A glutamate on a β-strand, flanked in sequence by leucine and threonine and lying near a helix with hydrophobic side chains, marks the site considered here. The target is a putative pre-16S rRNA nuclease from an unclassified Ferrovum, possibly a single domain of it, and the binder is a nanobody.

Target sequence: MPEGTLLAFDYGLRFTGIAIGELALRTARPLETIETKNYSECLNLANMIVREWDPVLLVVGLPLDKEGNEQPLTEACRQFARDLESLTSIKSVLIDERYTSLEADLRMKERGLKVKDRMLTQHAEAAAIILQSYMESDVHE

Starting nanobody: QVQLQESGGGLVQAGGSLRLSCAASGSSSGFFRMGWYRQAPGKQREFVAISLRKNTLYAGSVKGRFTISRDNAKNTVYLQMNSLEPEDTAVYYCNVSQDGVHYWGQGTQVTVSA

Here is the predicted structure of the unmutated complex.
């Protein structure tokens, strides 16, 4: 079983959620939410967070519609993944994130978070679901 | 429940110095991010400085004049502001994060007179 810290990103046009996990434990938790409005500042802060944790892999959510077709945000997420890999020199992978927003809300209800707090943490919880999905896949075993 | 107590604001003449502090309570595990934002009259709130565990980031407008530091044992973040200019006049807000949730202080006024 591979070891190391992973970071996952739920990139959005207004907010980017970030989660952290450990491969050996197969667990993920929300870490941070940053504003996306200023793209270069978003990348710089993401890079700073990457340097804080020195992850072995970056995981970026890839939004698709329910049929698996690309959406306007899809290419923005691919570009974010490429830019982050270039800036950090750490490999990034893209993970299908269909239905992650609904699952994030359900997981926050399981944690007992109030509706207001769920709206504030939605992006970081979505990133945690993305990371959990990656770690539970068979692609890296 | 996270609570923030800001202090250290006030009136100072240009070229002077102030030190802001923000004590955070209500978290047993500490905070990942602690930082400062400011909002001048008629302007949007803007980033000033952020401290993570090992790294800091500063807005270009405060480069070399402001220093952020933190005391993790006290969950307190500080902003040392030197060589203050009238353009630094604003309400300064403390911001901390835990598990993706951001908390904001009520703000402290900093006024720099010519």
């Amino acid at each position: 079983m591979p070891e190391g810290t992973l970071l996952a990103f739920d990139y959005g046009l207004r907010f980017t959620g970030i989660a952290i996990g450990e491969l050996a434990l197969r667990t993920a938790r929300p870490l941070e939410t940053i504003e996306t409005k200023n793209y270069s500042e978003c990348l710089n802060l993401a890079n700073m967070i990457v340097r804080e944790w020195d992850p072995v892999l970056l995981v970026v959510g890839l939004p698709l519609d329910k049929e698996g077709n690309e959406q306007p945000l899809t290419e923005a997420c691919r570009q974010f993944a490429r830019d982050l890999e270039s800036l950090t020199s750490i490999k990034s992978v893209l993970i299908d994130e269909r239905y992650t927003s609904l699952e994030a809300d359900l997981r926050m209800k399981e944690r007992g978070l109030k509706v207001k707090d769920r709206m504030l943490t939605q992006h970081a919880e979505a990133a945690a679901i993305i990371l959990q999905s990656y770690m539970e896949s068979d692609v890296h075993e | 429940q996270v609570q923030l107590q800001e202090s250290g604001g006030g009136l100072v003449q240009a070229g002077g110095s102030l030190r802001l502090s923000c004590a955070a309570s209500g978290s047993s595990s500490g905070f990942f991010r602690m930082g400062w934002y400011r909002q001048a009259p008629g302007k949007q709130r803007e980033f000033v400085a952020i401290s993570l565990r090992k790294n800091t980031l500063y807005a270009g407008s405060v480069k070399g004049r402001f220093t952020i530091s933190r005391d993790n044992a006290k969950n307190t973040v500080y902003l040392q502001m030197n060589s203050l200019e009238p353009e630094d006049t604003a309400v300064y807000y403390c911001n901390v994060s835990q598990d993706g949730v951001h908390y904001w202080g009520q703000g402290t006024q900093v006024t720099v007179s010519a």

All structures and binding outcomes here are computed, and none is measured. Numbering runs sequentially along each chain, with no antibody scheme. The glutamate is target E32. The starting nanobody meets its strand with CDR1 and CDR3, and the helix bearing target M48 and E52 mainly with CDR2. Every edit is made to the binder, and each candidate is built on and compared with the running best, initially the starting design.

L52->I edits a CDR2 leucine that rests against target M48, I49 and E52. The edit is expected to hurt greatly, and no reliable complex emerges. Isoleucine is equally hydrophobic but branches nearer the backbone, so the fit against this helix probably depends on shape.

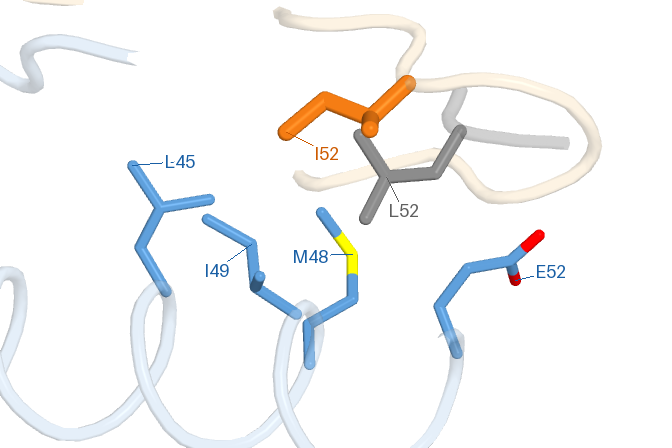
L52->I beside target L45, M48, I49 and E52, with the old side chain gray, the new one orange and the target's residues blue. Only one of the repeated predictions is pictured each time, with dashes for its possible hydrogen bonds; a bond that most other predictions lack is treated as absent in the text.

R53->N replaces a CDR2 arginine that makes a salt bridge and hydrogen bonds with target E52 and lies against target W53. This is expected to hurt badly, leaving the binder's placement uncertain. Short, neutral asparagine presumably supplies neither the charge for the glutamate nor the reach to cover the tryptophan.

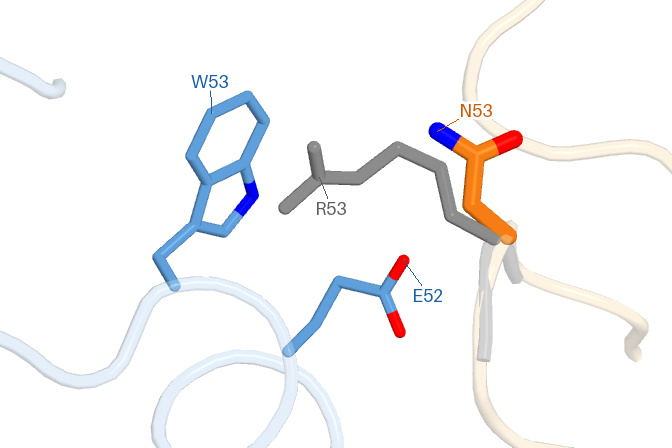
R53->N with target E52 and W53.

I50->W enlarges a CDR2 residue that only grazes target L45 and M48. It is expected to help, and becomes the running best. The indole lies against target E32, I34, L45 and I49, apparently filling space between strand and helix. The binder's framework also engages, with R45 pairing with target E35 and F47 meeting target L45, although binder G100 loses a hydrogen bond to target T33.

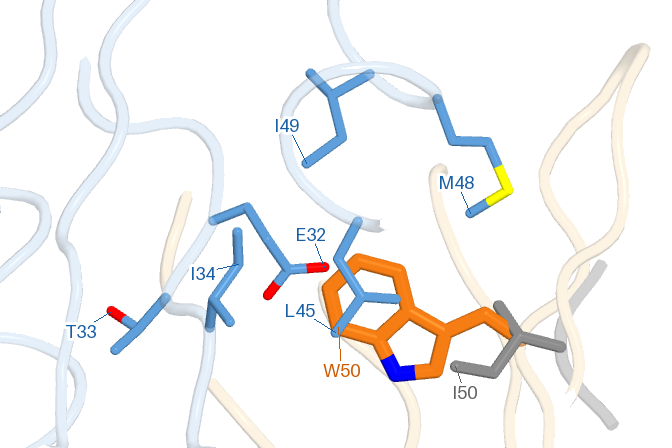
I50->W among target E32, T33, I34, L45, M48 and I49.

R33->I removes the CDR1 arginine that forms a salt bridge with target E32. The change is expected to hurt severely, and yields no trustworthy pose. A likely cause is that the carboxylate is left facing a hydrocarbon side chain with no countercharge.

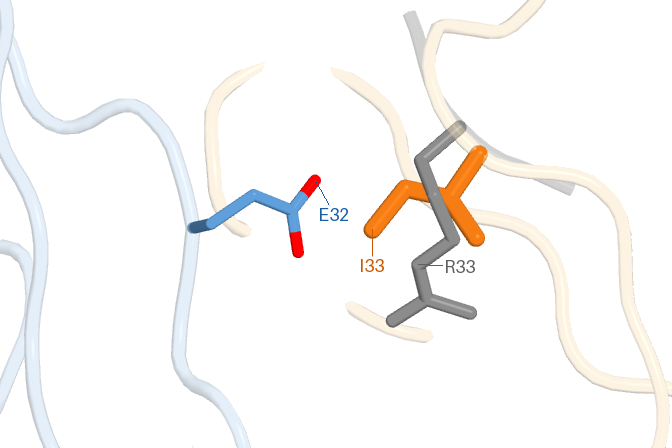
R33->I opposite target E32.

In CDR3, D99->T replaces the aspartate that pairs with target R29. This candidate is expected to hurt binding greatly, and the complex cannot be placed with confidence. Threonine gives up the charge and adds a branch next to the loop backbone, but without a pose the cause remains open.

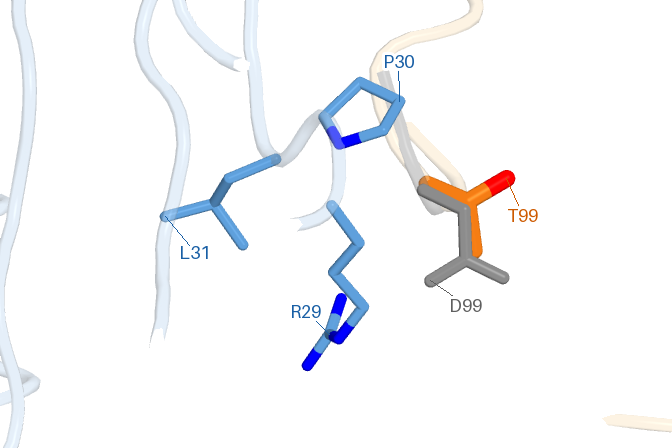
D99->T near target R29, P30 and L31.

F32->Y/H102->Q combines edits in CDR1 and CDR3. The phenylalanine contacts target I49, E52 and W53, while the histidine hydrogen-bonds to target E32 and the T33 backbone and leans on T33 and L120. The pair is expected to help and is carried forward. Binder Y32 lies against target L31 and W53 and adds a hydrogen bond to target E32, while binder Q102 keeps the histidine's hydrogen bonds. Fuller satisfaction of the glutamate may explain the gain, but neither edit can be credited alone.

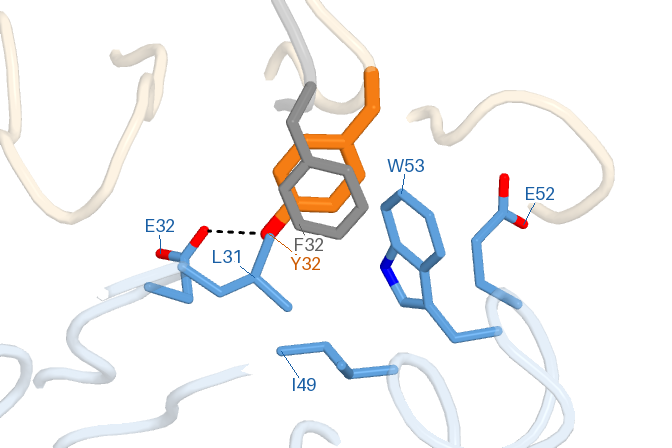
F32->Y with target L31, E32, I49, E52 and W53.

K54->R alters a CDR2 lysine that touches target E52 and shares hydrogen bonds with it involving the backbones. The exchange is expected to make little difference, and is not kept. Arginine preserves both the bonds and the charge, suggesting that either long basic side chain serves.

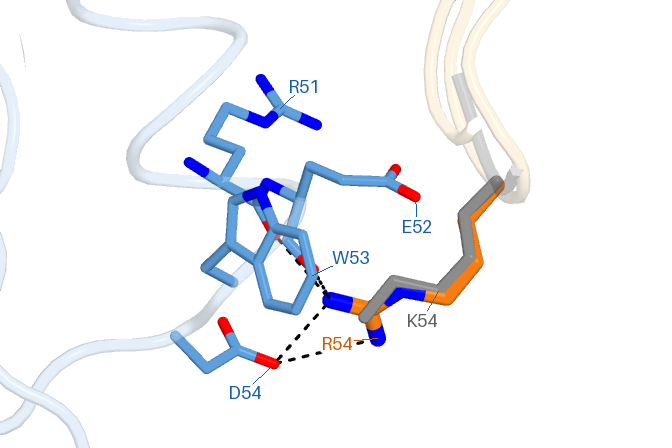
K54->R near target R51, E52, W53 and D54.

W50->R puts a charge in place of the indole lying on target E32, I34, L45 and I49. It is expected to hurt greatly, with no dependable binding mode. Despite the nearby glutamate, this surface is mostly hydrophobic and probably cannot repay the cost of burying an arginine.

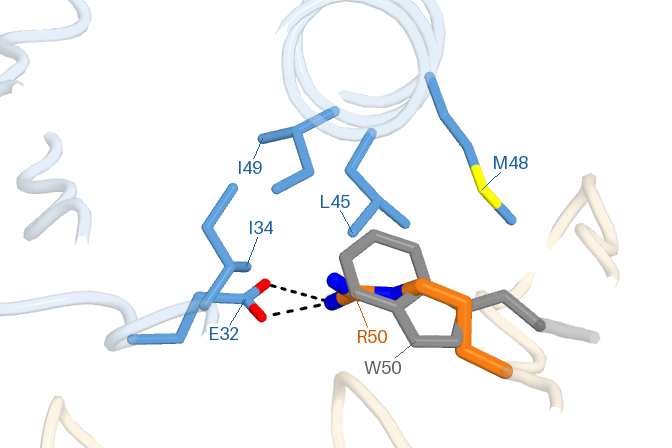
W50->R among target E32, I34, L45, M48 and I49.

W50->I/G100->A takes away the same indole and adds a methyl group to the CDR3 glycine whose backbone bonds with that of target L31. Together they are expected to hurt. Binder I50 reaches only target L45 and M48. Binder A100 keeps the backbone bond and touches target P30 and L31, while binder D99 loses its salt bridge. The smaller residue at 50 is the likelier cause, given the earlier gain from tryptophan, though alanine's share is unknown.

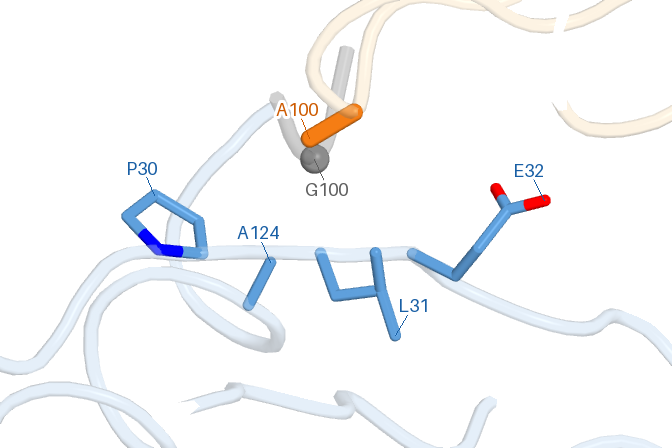
G100->A beside target P30, L31, E32 and A124.

Y32->F/D99->E removes the hydroxyl from the tyrosine that bonds to target E32, and lengthens the aspartate paired with target R29. The combination is expected to hurt. Binder F32 still contacts target L31 and W53, and also E52, but lacks the hydrogen bond. Binder E99 merely brushes target P30, L31 and R111, so keeping the charge does not keep the salt bridge. Either loss could contribute.

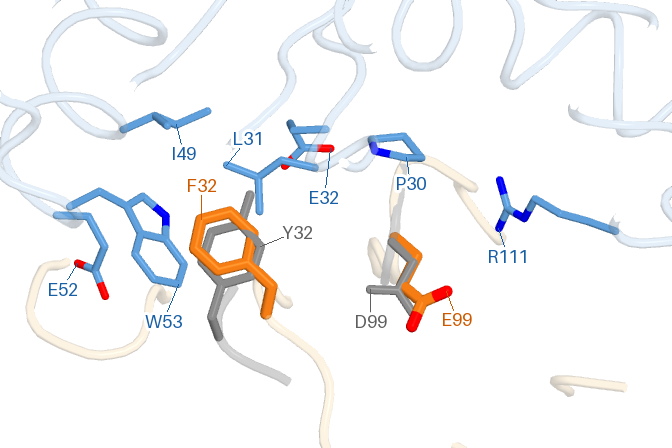
Y32->F/D99->E with target P30, L31, E32, I49, E52, W53 and R111.

W50->V sets a small branched residue where the indole spans target E32, I34, L45 and I49. This is expected to hurt substantially. Valine only just reaches target L45, and new hydrogen bonds from binder Y32 to target E52 and W53 do not compensate. Hydrophobicity without bulk seems insufficient here.

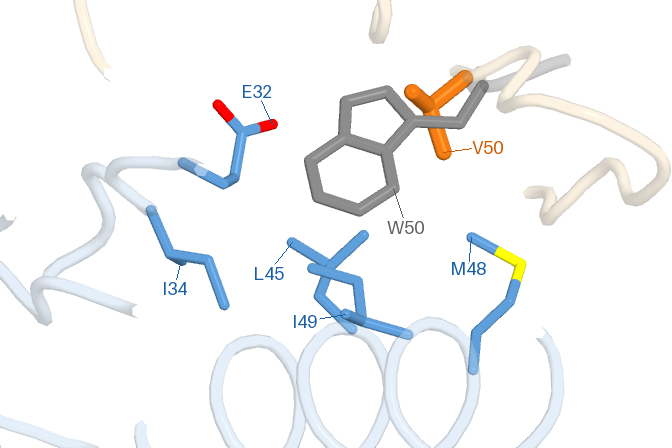
W50->V among target E32, I34, L45, M48 and I49.

G100->Y places a ring on the glycine that makes the backbone bond with target L31. It is expected neither to help nor to hurt appreciably, so glycine stays. The tyrosine lies against target P30, L31 and T121, but the backbone bond disappears, as do the salt bridge of binder D99 and the contact of binder W50 with target E32. Gains and losses appear to cancel.

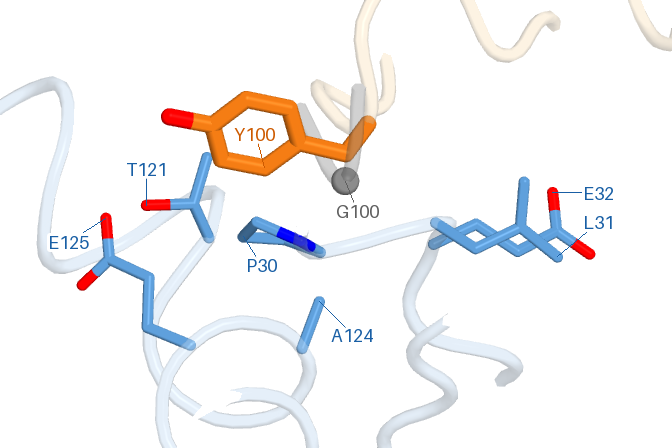
G100->Y near target P30, L31, E32, T121, A124 and E125.

W50->I/D99->N removes both the indole between strand and helix and the charge facing target R29. The candidate is expected to hurt greatly. Binder I50 contacts only target L45, and binder N99 sits at the fringe of target R29, P30 and L31. Lost packing at 50 fits the earlier results, but this pair does not separate the effects.

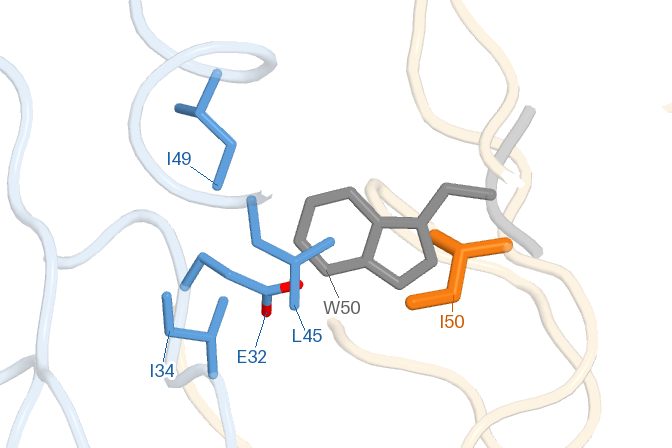
W50->I with target E32, I34, L45 and I49.

R33->F/D99->G eliminates the side chains that form salt bridges with target E32 and R29, respectively. This too is expected to hurt severely, and no credible complex results. Losing the arginine may suffice, as it did with isoleucine, although glycine could also loosen CDR3.

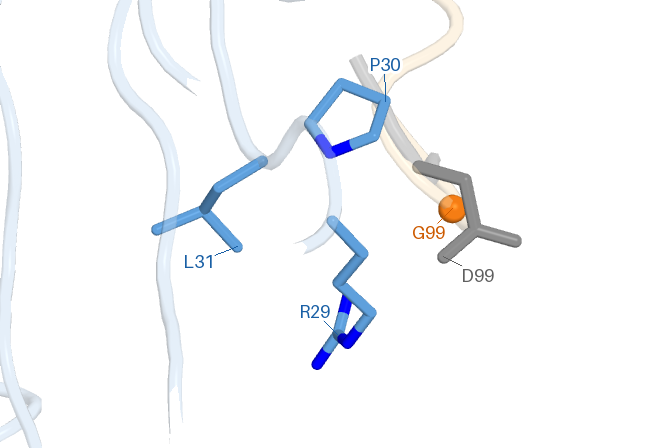
D99->G, laid onto the earlier design's pose, near target R29, P30 and L31.

D99->N by itself turns the acid paired with target R29 into an amide of similar shape. Binding is expected to stay about the same, and the edit is not retained. Asparagine makes only marginal contact with target R29 and P30, so the salt bridge appears dispensable. Lost charge alone therefore cannot explain the threonine result, and the harm from W50->I/D99->N probably comes mainly from position 50.

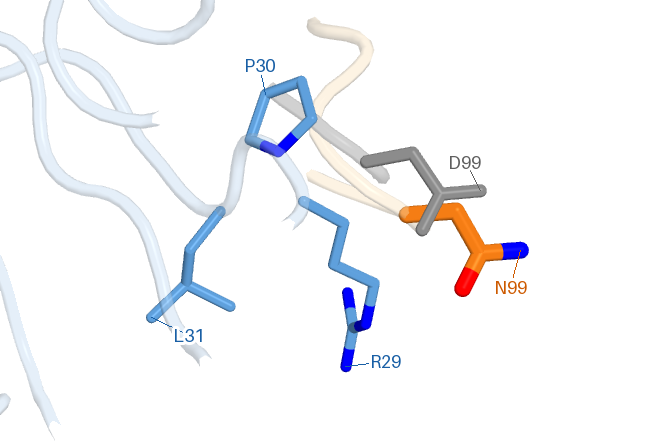
D99->N near target R29, P30 and L31.

R33->E reverses the charge of the residue paired with target E32. The reversal is expected to hurt greatly, and the binder finds no convincing position. Facing carboxylates should repel, and the similar outcome with isoleucine suggests that arginine's attraction is itself needed.

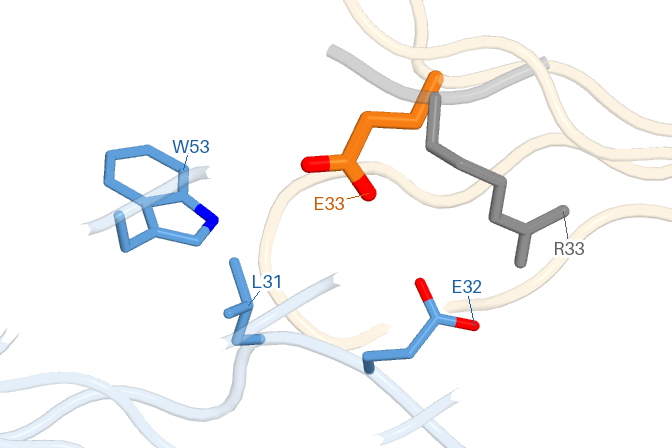
R33->E, laid onto the earlier design's pose, with target L31, E32 and W53.

V101->Y enlarges a CDR3 valine whose only partner is target T121. The edit is expected to help, and this candidate becomes the running best. Tyrosine hydrogen-bonds to target R111 and lies against R111, D117, L120 and T121. A ring with a polar tip likely suits this mix of charged and nonpolar helical residues. In the binder's framework, Y37 gains contact with target E35, while R45 comes close to the like-charged target R14.

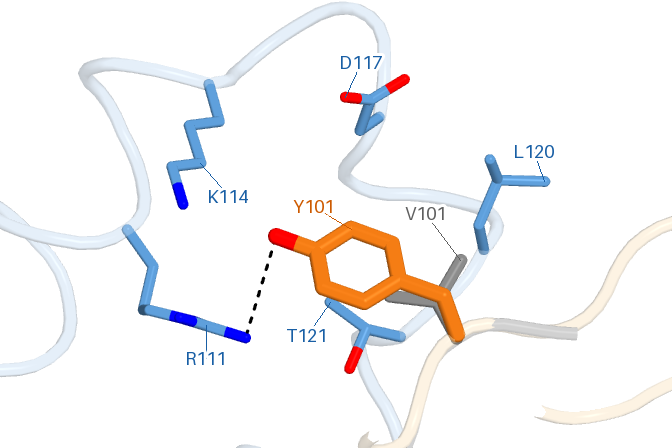
V101->Y among target R111, K114, D117, L120 and T121.

D99->A shortens an aspartate that now only skims target R29, P30 and L31. It is expected to hurt, and the aspartate stays. Alanine remains in faint contact with target P30 and L31, a change too small to explain the outcome. Since asparagine is tolerated, a short polar side chain may support the loop's conformation.

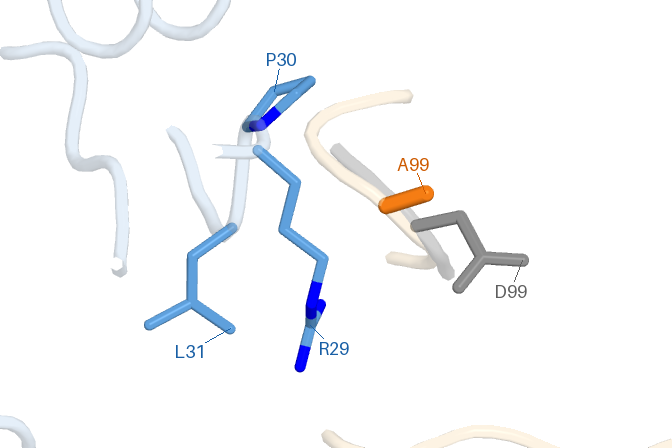
D99->A near target R29, P30 and L31.

The best design overall carries F32->Y/I50->W/V101->Y/H102->Q. It is predicted to bind far better than the starting nanobody, and its interface is modelled with confidence.

Final nanobody: QVQLQESGGGLVQAGGSLRLSCAASGSSSGFYRMGWYRQAPGKQREFVAWSLRKNTLYAGSVKGRFTISRDNAKNTVYLQMNSLEPEDTAVYYCNVSQDGYQYWGQGTQVTVSA

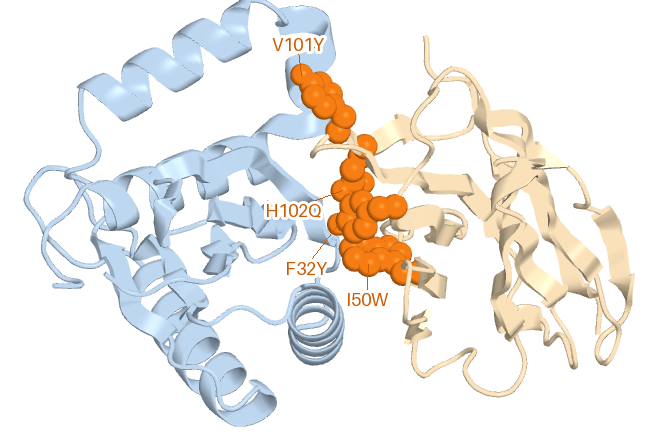
The final complex, with the target pale blue, the binder pale orange and the side chains that differ from the start as orange spheres.

The predictions favor a binder that answers the target's acids with arginine: binder R33 for target E32, supported by a hydrogen bond from binder S97, and binder R53 for target E52, where it also covers target W53. They favor tryptophan at binder position 50 over target I34, L45, M48 and I49, with leucine beside it at 52, and tyrosine at 101 reaching target R111 through T121. Binder Y32 and Q102 are favored as a pair, although Y32 shows no clear contact in the final model.

There is latitude at binder position 54 for lysine or arginine, at 99 for aspartate or asparagine, and at 100 for tyrosine in place of the glycine that bonds to the target's strand. The predictions argue against hydrophobic or acidic residues at 33, smaller or charged ones at 50, isoleucine at 52, asparagine at 53, and threonine or alanine at 99.